Researcher: The target is a transcriptional regulator from Acetobacter indonesiensis, possibly one domain of it: MDQKLDQIDRSILRALQQDASLSQRDLAERVGMSQNACWRRLQALRATGVLQGETARINRAATELDLTVFVLIKTRHHAQDWLNNFKKIILSIPNIVDFYRIAGEYDYMLKIVARDMNAFDAIYRQMIEKIDIDTVTSYMAMEAIADNRPLPL
The starting design is a 69-residue minibinder: SNVKELFRGVLALIIKLRREDGKVVIRFELYGEKGTQVLEVIVAPEDELKVNLAEEVVKVIEQYREANR

Co-folded model of the target and the binder:
Amino acid sequence: MDQKLDQIDRSILRALQQDASLSQRDLAERVGMSQNACWRRLQALRATGVLQGETARINRAATELDLTVFVLIKTRHHAQDWLNNFKKIILSIPNIVDFYRIAGEYDYMLKIVARDMNAFDAIYRQMIEKIDIDTVTSYMAMEAIADNRPLPL
Amino acid sequence: SNVKELFRGVLALIIKLRREDGKVVIRFELYGEKGTQVLEVIVAPEDELKVNLAEEVVKVIEQYREANR
């Protein structure tokens, strides 16, 4: 049985996912442990790479990035040098916020955020002009009902 | 610019690009409320990427709006 996280670790991580600005004292209080014990747990979580740092949560509605598109890609290319070039180009486009290799009818799934259809067209053109992609199917997101929810620890 | 207003009444909008035999085939599928469907297909030479997705989406949405007046 290979259990990496115990319940105390999970409690700390849950609290941090809700509010990473908590002081060490406030975090320890919320988790119900001493400051020293909490600090040692945090150091271990950072050292193992389980806790990878902090980021800000941004209200997306305030950013004018109003368009979300899910893009599914099929390619006939399987060579490593093609794949490396493909990844390099995709990762160079900041509007592509999620990038997965998947199994099935399609080979990759992207989540693209943009201000409008003109911005999406520009991103789309970058991809298809620079990469020999066989099929691209784009699904316009009509509504973001839930997005980027915390991990269920 | 107002994505919510642009897609008012639209249940799904799908853009399918396929490269085939030196050509690019782009298919626009709009599914609206009350079962209305708009389908547009554009075929262009692969070396001429003159299709503008924003312009074509507007055309497809306008066709949907006309069909529901």
């Amino acid at each position: 049985m290979d259990q990496k996280l115990d319940q105390i670790d999970r409690s700390i991580l849950r609290a941090l996912q809700q509010d990473a600005s908590l002081s060490q004292r406030d975090l320890a209080e919320r988790v119900g442990m001493s400051q020293n014990a909490c600090w040692r747990r945090l150091q271990a979580l950072r050292a193992t790479g389980v806790l990878q740092g902090e980021t800000a949560r941004i209200n997306r509605a305030a950013t004018e990035l109003d368009l979300t598109v899910f893009v599914l890609i099929k390619t006939r290319h399987h060579a490593q040098d093609w794949l490396n070039n493909f990844k390099k180009i995709i990762l160079s486009i900041p509007n592509i916020v999620d990038f997965y290799r998947i199994a099935g009818e399609y080979d990759y799934m992207l989540k693209i955020v943009a201000r409008d259809m003109n911005a999406f067209d520009a991103i789309y053109r970058q991809m298809i002009e620079k990469i020999d992609i066989d099929t691209v199917t784009s699904y316009m997101a009509m509504e973001a009902i839930a997005d980027n929810r915390p991990l269920p620890l | 610019s107002n994505v919510k207003e642009l897609f008012r009444g639209v249940l799904a909008l799908i853009i399918k690009l396929r490269r085939e035999d030196g050509k690019v085939v782009i298919r626009f599928e709009l599914y609206g409320e009350k079962g209305t469907q708009v389908l547009e297909v554009i075929v262009a030479p692969e070396d001429e990427l003159k299709v503008n997705l924003a312009e074509e989406v507007v055309k497809v949405i306008e066709q949907y709006r006309e069909a529901n007046r």
All structures and outcomes here are computed, not measured, so every statement about binding is a prediction.

Researcher: Quick sanity check on the first candidate, isoleucine 15 to tyrosine: gain, loss, or wash?

Modeller: Loss, and a large one by prediction; the starting design remains the incumbent. Ile15 sits in the binder's first strand, pairing backbone to backbone with the target's Ser138 and packing against its Met140. Tyr15 cannot be placed with confidence, so its contacts are unknown. A plausible reason is that the larger, more polar ring suits this spot poorly.

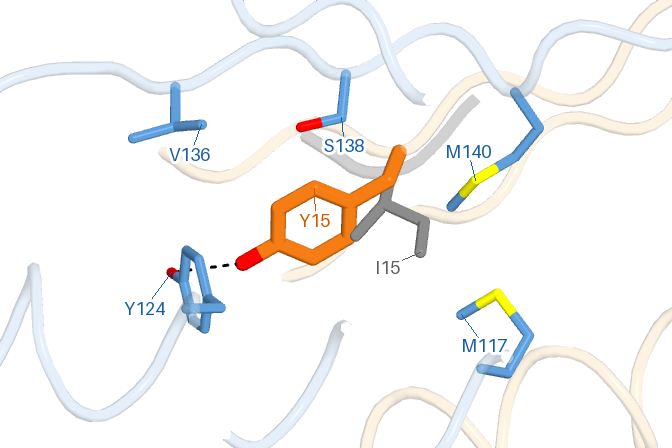
Close-up of isoleucine 15 to tyrosine, old side chain gray and new one orange, with the target's Met117, Tyr124, Val136, Ser138 and Met140 in blue. These views use one predicted model apiece and draw its polar contacts as dashes; a bond that most other predictions lack is treated as absent in the text.

Researcher: Next, asparagine 2 to arginine with glutamate 33 to lysine. Does this variant hold on to the target more tightly?

Modeller: Seemingly not; its predicted grip stays similar, and the incumbent stands. Asn2, in the first helix, has no steady target contact, while Arg2 comes near the target's Arg115, a like charge. Residue 33, in a loop, touches nothing steadily before or after. Elsewhere, the binder's Phe7 loses its packing on Leu67. Both sites probably lie too far out to matter much.

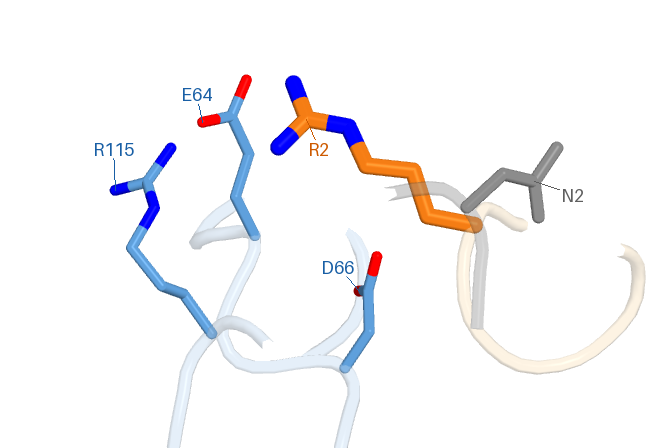
Close-up of asparagine 2 to arginine, with the target's Glu64, Asp66 and Arg115.

Researcher: Could you give me your best estimate of whether arginine 19 to lysine plus alanine 54 to leucine strengthens, weakens or preserves binding to the target?

Modeller: Weakens, by this estimate, so neither substitution is kept. In the first strand, Arg19's side chain hydrogen-bonds to the target's backbone at Ile128, Ile131 and Ile133 and forms a salt bridge with Asp132. Lys19 keeps only the backbone pairing with Asp134. In the third helix, Ala54 packs on Met117 and Asn118; Leu54 keeps just Met117. The lost contacts are suggestive, but the pair was modelled together, so the blame can't be assigned.

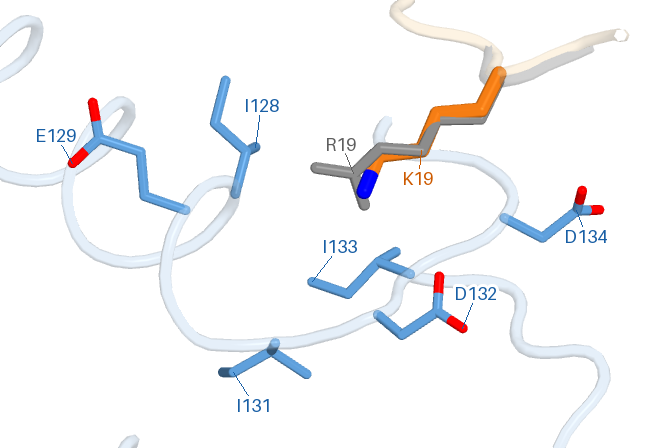
Close-up of arginine 19 to lysine, with the target's Ile128, Glu129, Ile131, Asp132, Ile133 and Asp134.

Researcher: Does asparagine 52 to valine compromise recognition of the target?

Modeller: No, recognition is predicted to be unaffected, and the incumbent stays. Asn52, in the loop before the third helix, lightly touches the target's Asn118, Asp121 and Arg125; Val52 lightly touches the last two. Around it, Glu48 gains packing on Ile128, while Phe7 loses Leu67, Leu17 loses Ile128 and Arg19 loses its hydrogen bond to the Ile128 backbone. With contact this light, the side chain's polarity probably counts for little.

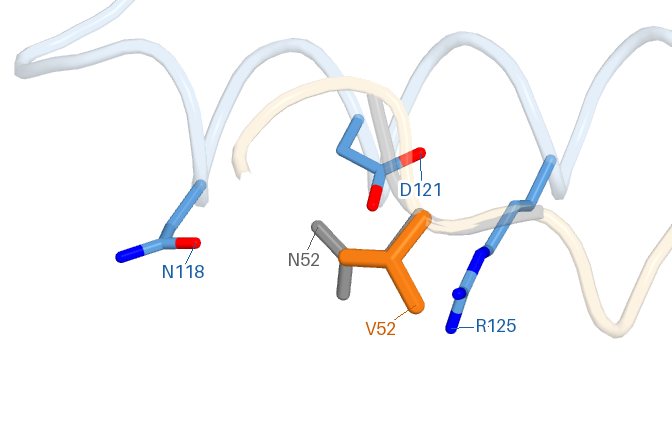
Close-up of asparagine 52 to valine, with the target's Asn118, Asp121 and Arg125.

Researcher: With isoleucine 15 to phenylalanine and leucine 17 to tyrosine together, does the binder bind more tightly than the incumbent?

Modeller: No; binding is predicted to be weaker, and both are dropped. Phe15 keeps its backbone pairing with the target's Ser138 but trades Met140 for Tyr124 and Ser138. Tyr17 keeps all of Leu17's contacts: Tyr124, Ile128 and Val136. Glu46 also moves away from the like-charged Asp132, which should do no harm. Ring bulk at 15 may be part of the problem, as tyrosine there also scored poorly, but this pair doesn't isolate it.

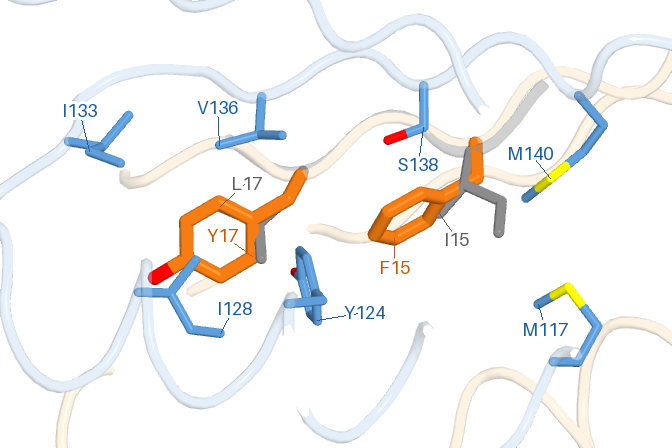
Close-up of leucine 17 to tyrosine and isoleucine 15 to phenylalanine, with the target's Met117, Tyr124, Ile128, Ile133, Val136, Ser138 and Met140.

Researcher: I was wondering whether you might tell me if alanine 12 to glycine plus arginine 19 to valine makes this a weaker binder of the target.

Modeller: Not weaker; stronger, in fact, by prediction. Both substitutions carry forward in a new incumbent. Gly12, like Ala12, only grazes the target's Met142. Val19 gives up Arg19's salt bridge and hydrogen bonds, leaving light contact with Arg76 and Asp134. Elsewhere, Ser1 gains a hydrogen bond to Asp66, Val3 packs on Asp116, and Phe7 swaps Leu67 and Met140 for Met117, while Lys16 leaves Thr137. The contacts don't clearly explain the gain, though they suggest Arg19's polar network is dispensable.

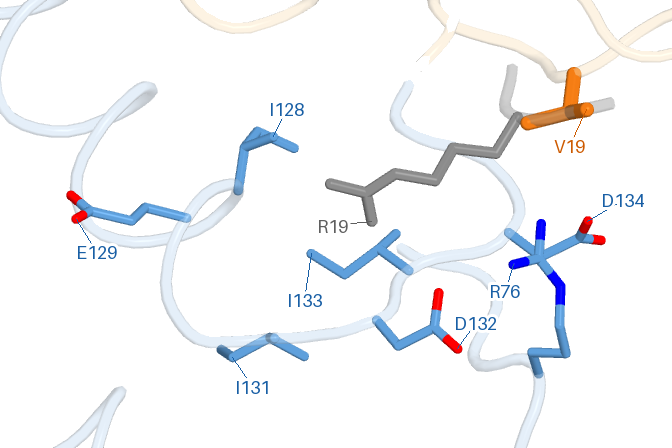
Close-up of arginine 19 to valine, with the target's Arg76, Ile128, Glu129, Ile131, Asp132, Ile133 and Asp134.

Researcher: Quick sanity check on phenylalanine 7 to tyrosine: gain, loss, or wash?

Modeller: Loss, predicted to be large, so Phe7 stays. In the first helix, Phe7 packs on the target's Met117 and Met142; Tyr7 keeps only Met142. Val3 also loses Leu67, though Lys16 regains Thr137. The likely trouble is the added hydroxyl, a polar group in a greasy, methionine-lined site.

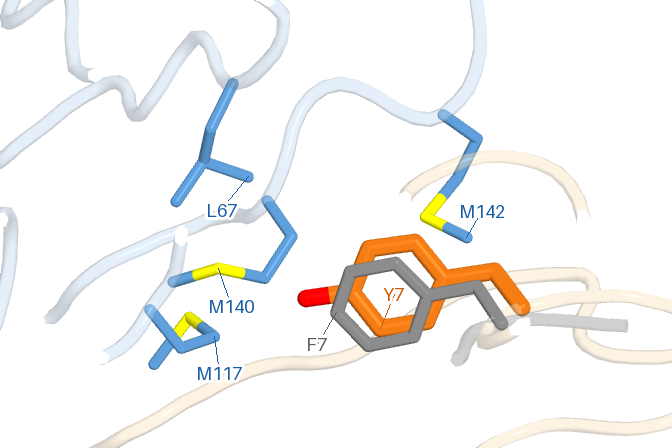
Close-up of phenylalanine 7 to tyrosine, with the target's Leu67, Met117, Met140 and Met142.

Researcher: Leucine 11 to arginine and isoleucine 14 to asparagine come next. Does this variant hold on to the target more tightly?

Modeller: Seemingly not; its grip is predicted to loosen greatly, and the incumbent is unchanged. Both sites are in the first strand. Residue 11 grazes the target's Met142 either way, and residue 14 packs on Tyr139 either way. Ser1 loses its hydrogen bond to Asp66 and Phe7 loses Met117, while Lys16 gains Thr137. Asparagine may be too polar to sit well against Tyr139's ring, but the two substitutions aren't separated.

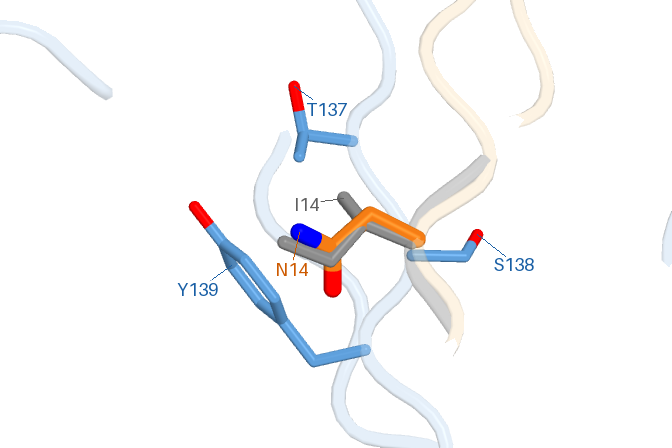
Close-up of isoleucine 14 to asparagine, with the target's Thr137, Ser138 and Tyr139.

Researcher: Could you give me your best estimate of whether isoleucine 14 to serine plus valine 51 to tryptophan strengthens, weakens or preserves binding?

Modeller: Weakens, by this estimate, and heavily; neither is kept. Ile14 packs on the target's Tyr139, and Val51, in the loop before the third helix, makes a backbone hydrogen bond to Arg125. Neither replacement can be placed with confidence. Serine offers little greasy surface and tryptophan is far bulkier than valine, so either could be at fault.

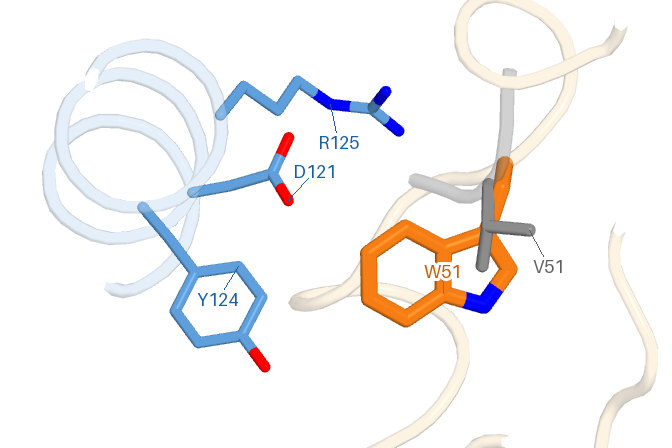
Close-up of valine 51 to tryptophan, with the target's Asp121, Tyr124 and Arg125.

Researcher: Does valine 51 to isoleucine compromise recognition of the target?

Modeller: No, recognition is predicted to be unaffected, and valine stays in the incumbent. Ile51 keeps the backbone hydrogen bond to the target's Arg125, though Ser1, far along the chain, loses its bond to Asp66. Isoleucine is only slightly larger than valine and just as greasy, which probably explains the tolerance.

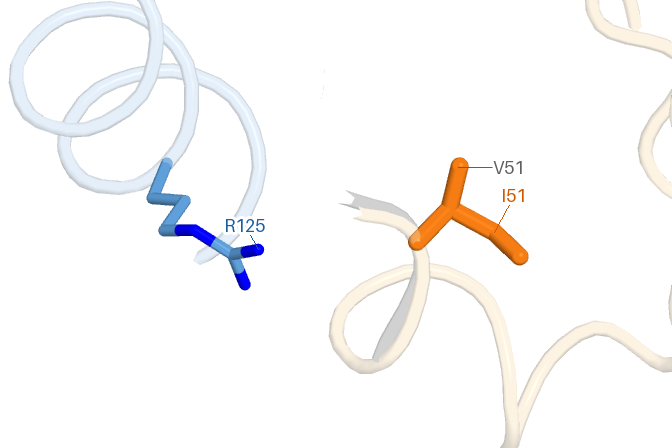
Close-up of valine 51 to isoleucine, with the target's Arg125.

Researcher: With serine 1 to glutamine, does the binder bind more tightly than the incumbent?

Modeller: No, binding is predicted to be essentially unchanged, so serine remains. Ser1, at the loose start of the chain, hydrogen-bonds to and packs on the target's Asp66. Gln1 gives that up for a light touch on Asp116, while Lys16 gains Thr137. The Asp66 contact seems to be worth little.

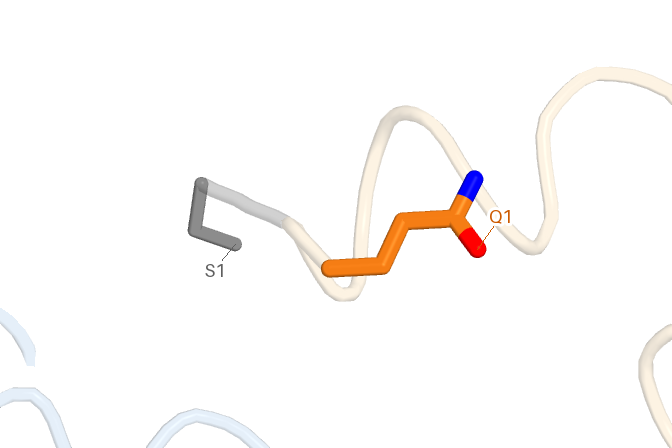
Close-up of serine 1 to glutamine, the old binder laid onto the new pose; no target residue is close enough to be drawn.

Researcher: I was wondering whether you might tell me if glycine 12 to leucine plus leucine 49 to proline makes this a weaker binder.

Modeller: Yes, a much weaker binder by prediction, and the incumbent holds. Leu12 adds a light touch on the target's Tyr139 to the one on Met142. In the second helix, Leu49 packs on Arg125, Ile128 and Glu129; Pro49 loses that packing but keeps the backbone hydrogen bond to Arg125. Glu48 also leaves Ile128. Proline's small, rigid ring is a likely culprit, though leucine 12 can't be cleared.

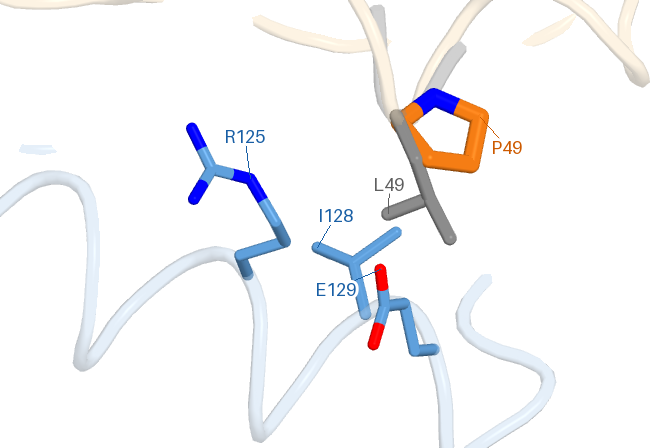
Close-up of leucine 49 to proline, with the target's Arg125, Ile128 and Glu129.

Researcher: Quick sanity check on leucine 13 to isoleucine with leucine 49 to isoleucine: gain, loss, or wash?

Modeller: Loss, by prediction, and both leucines stay. Ile13 keeps Leu13's backbone pairing with, and packing on, the target's Met140. Ile49 keeps its backbone hydrogen bond and packing at Arg125 and still packs on Glu129, but loses Ile128. Phe7 loses Met117 as Lys16 gains Thr137. The changed side-chain shape at 49 may matter, but the pair leaves that open.

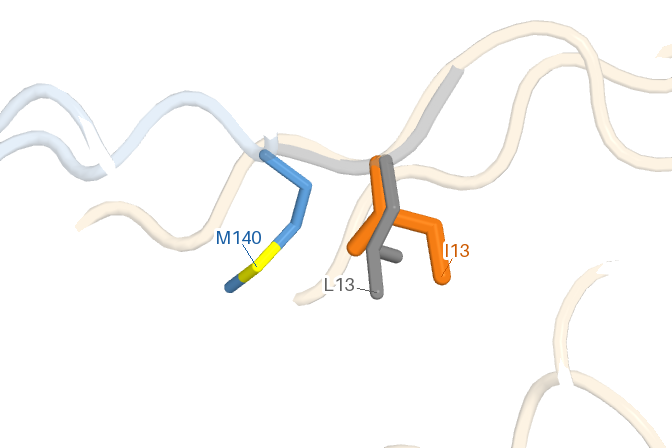
Close-up of leucine 13 to isoleucine, with the target's Met140.

Researcher: Does the variant with serine 1 to lysine and phenylalanine 7 to valine hold on to the target more tightly?

Modeller: Seemingly not; its grip is predicted to loosen greatly, and the incumbent stays. Lys1 and Val7 make no steady target contact, so Ser1's hold on Asp66 and Phe7's packing on Met117 and Met142 both vanish. Val3 loses Asp66 and Val57 loses Met117 too. Valine is probably too small to fill phenylalanine's place, although lysine 1 changes alongside it.

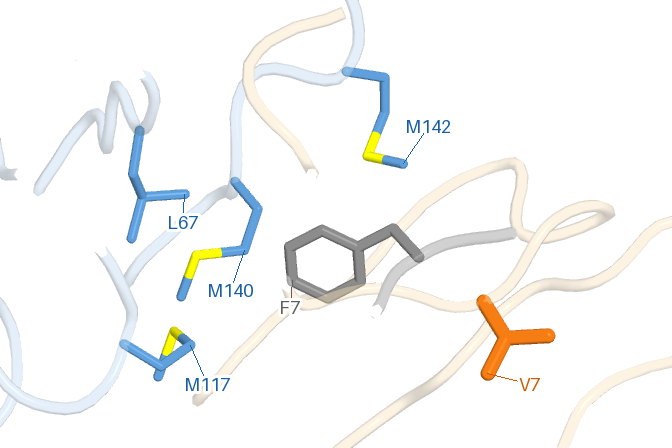
Close-up of phenylalanine 7 to valine, with the target's Leu67, Met117, Met140 and Met142.

Researcher: Could you give me your best estimate of whether leucine 17 to arginine strengthens, weakens or preserves binding?

Modeller: Strengthens, by this estimate, and Arg17 joins Gly12 and Val19 in the new incumbent. Leu17, in the first strand, packs on the target's Tyr124 and pairs with Val136 through its backbone. Arg17 keeps that pairing, packs on Ile128 and Val136 instead, and its side chain hydrogen-bonds to the backbone of Ile133 and Asp134. Phe7 loses Met117. Arginine's length and polarity probably let it add hydrogen bonds while still covering greasy surface.

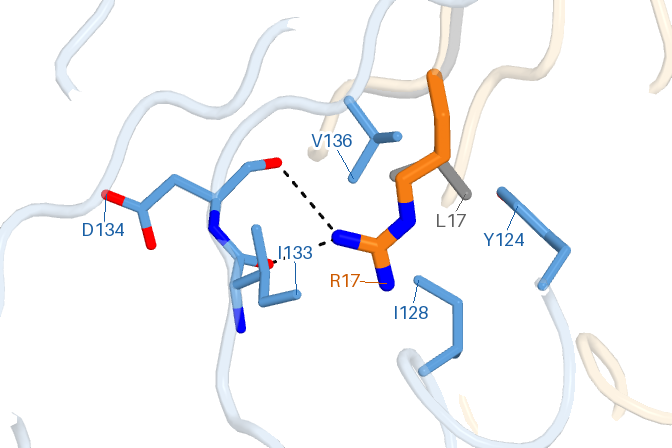
Close-up of leucine 17 to arginine, with the target's Tyr124, Ile128, Ile133, Asp134 and Val136.

Researcher: Does isoleucine 14 to phenylalanine compromise recognition of the target?

Modeller: Yes, recognition is predicted to be compromised, so Ile14 stays. Both side chains pack on the target's Tyr139, so the contacts don't explain the loss; phenylalanine's extra bulk is one possibility.

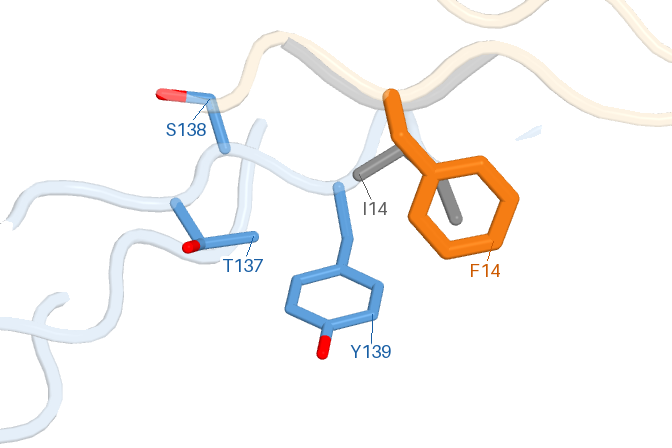
Close-up of isoleucine 14 to phenylalanine, with the target's Thr137, Ser138 and Tyr139.

Researcher: Which design ends up on top?

Modeller: The incumbent with Gly12, Arg17 and Val19, predicted to be far better than the starting design: SNVKELFRGVLGLIIKRRVEDGKVVIRFELYGEKGTQVLEVIVAPEDELKVNLAEEVVKVIEQYREANR

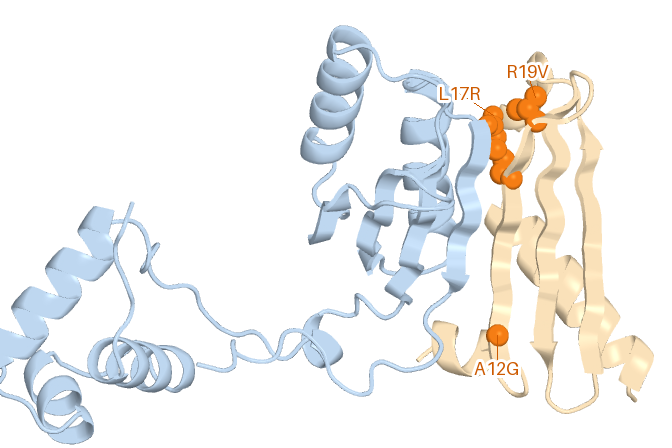
The whole final complex, target pale blue and binder pale orange, with the side chains that differ from the start as orange spheres.

Researcher: So what does this target want from a binder?

Modeller: The predictions favor a first strand that pairs with the target's Val136, Ser138 and Met140 through residues 17, 15 and 13. Position 14 favors isoleucine against Tyr139: phenylalanine alone is worse, and asparagine and serine fare badly in pairs. Position 15 also favors isoleucine; tyrosine alone is much worse, and phenylalanine does poorly in a pair.

Position 17 favors a long arginine that reaches the target's backbone. Position 19 does well as valine, though only alongside glycine 12.

On the helices, position 7 wants phenylalanine against the methionines: a hydroxyl costs a lot, and valine looks too small, though it was paired. Leucine is the safest choice at 49, where proline and isoleucine both sit in losing pairs. Position 51 accepts valine or isoleucine, while tryptophan is suspect. Positions 1 and 52 tolerate change, so effort is better spent on the strand and the greasy helix contacts.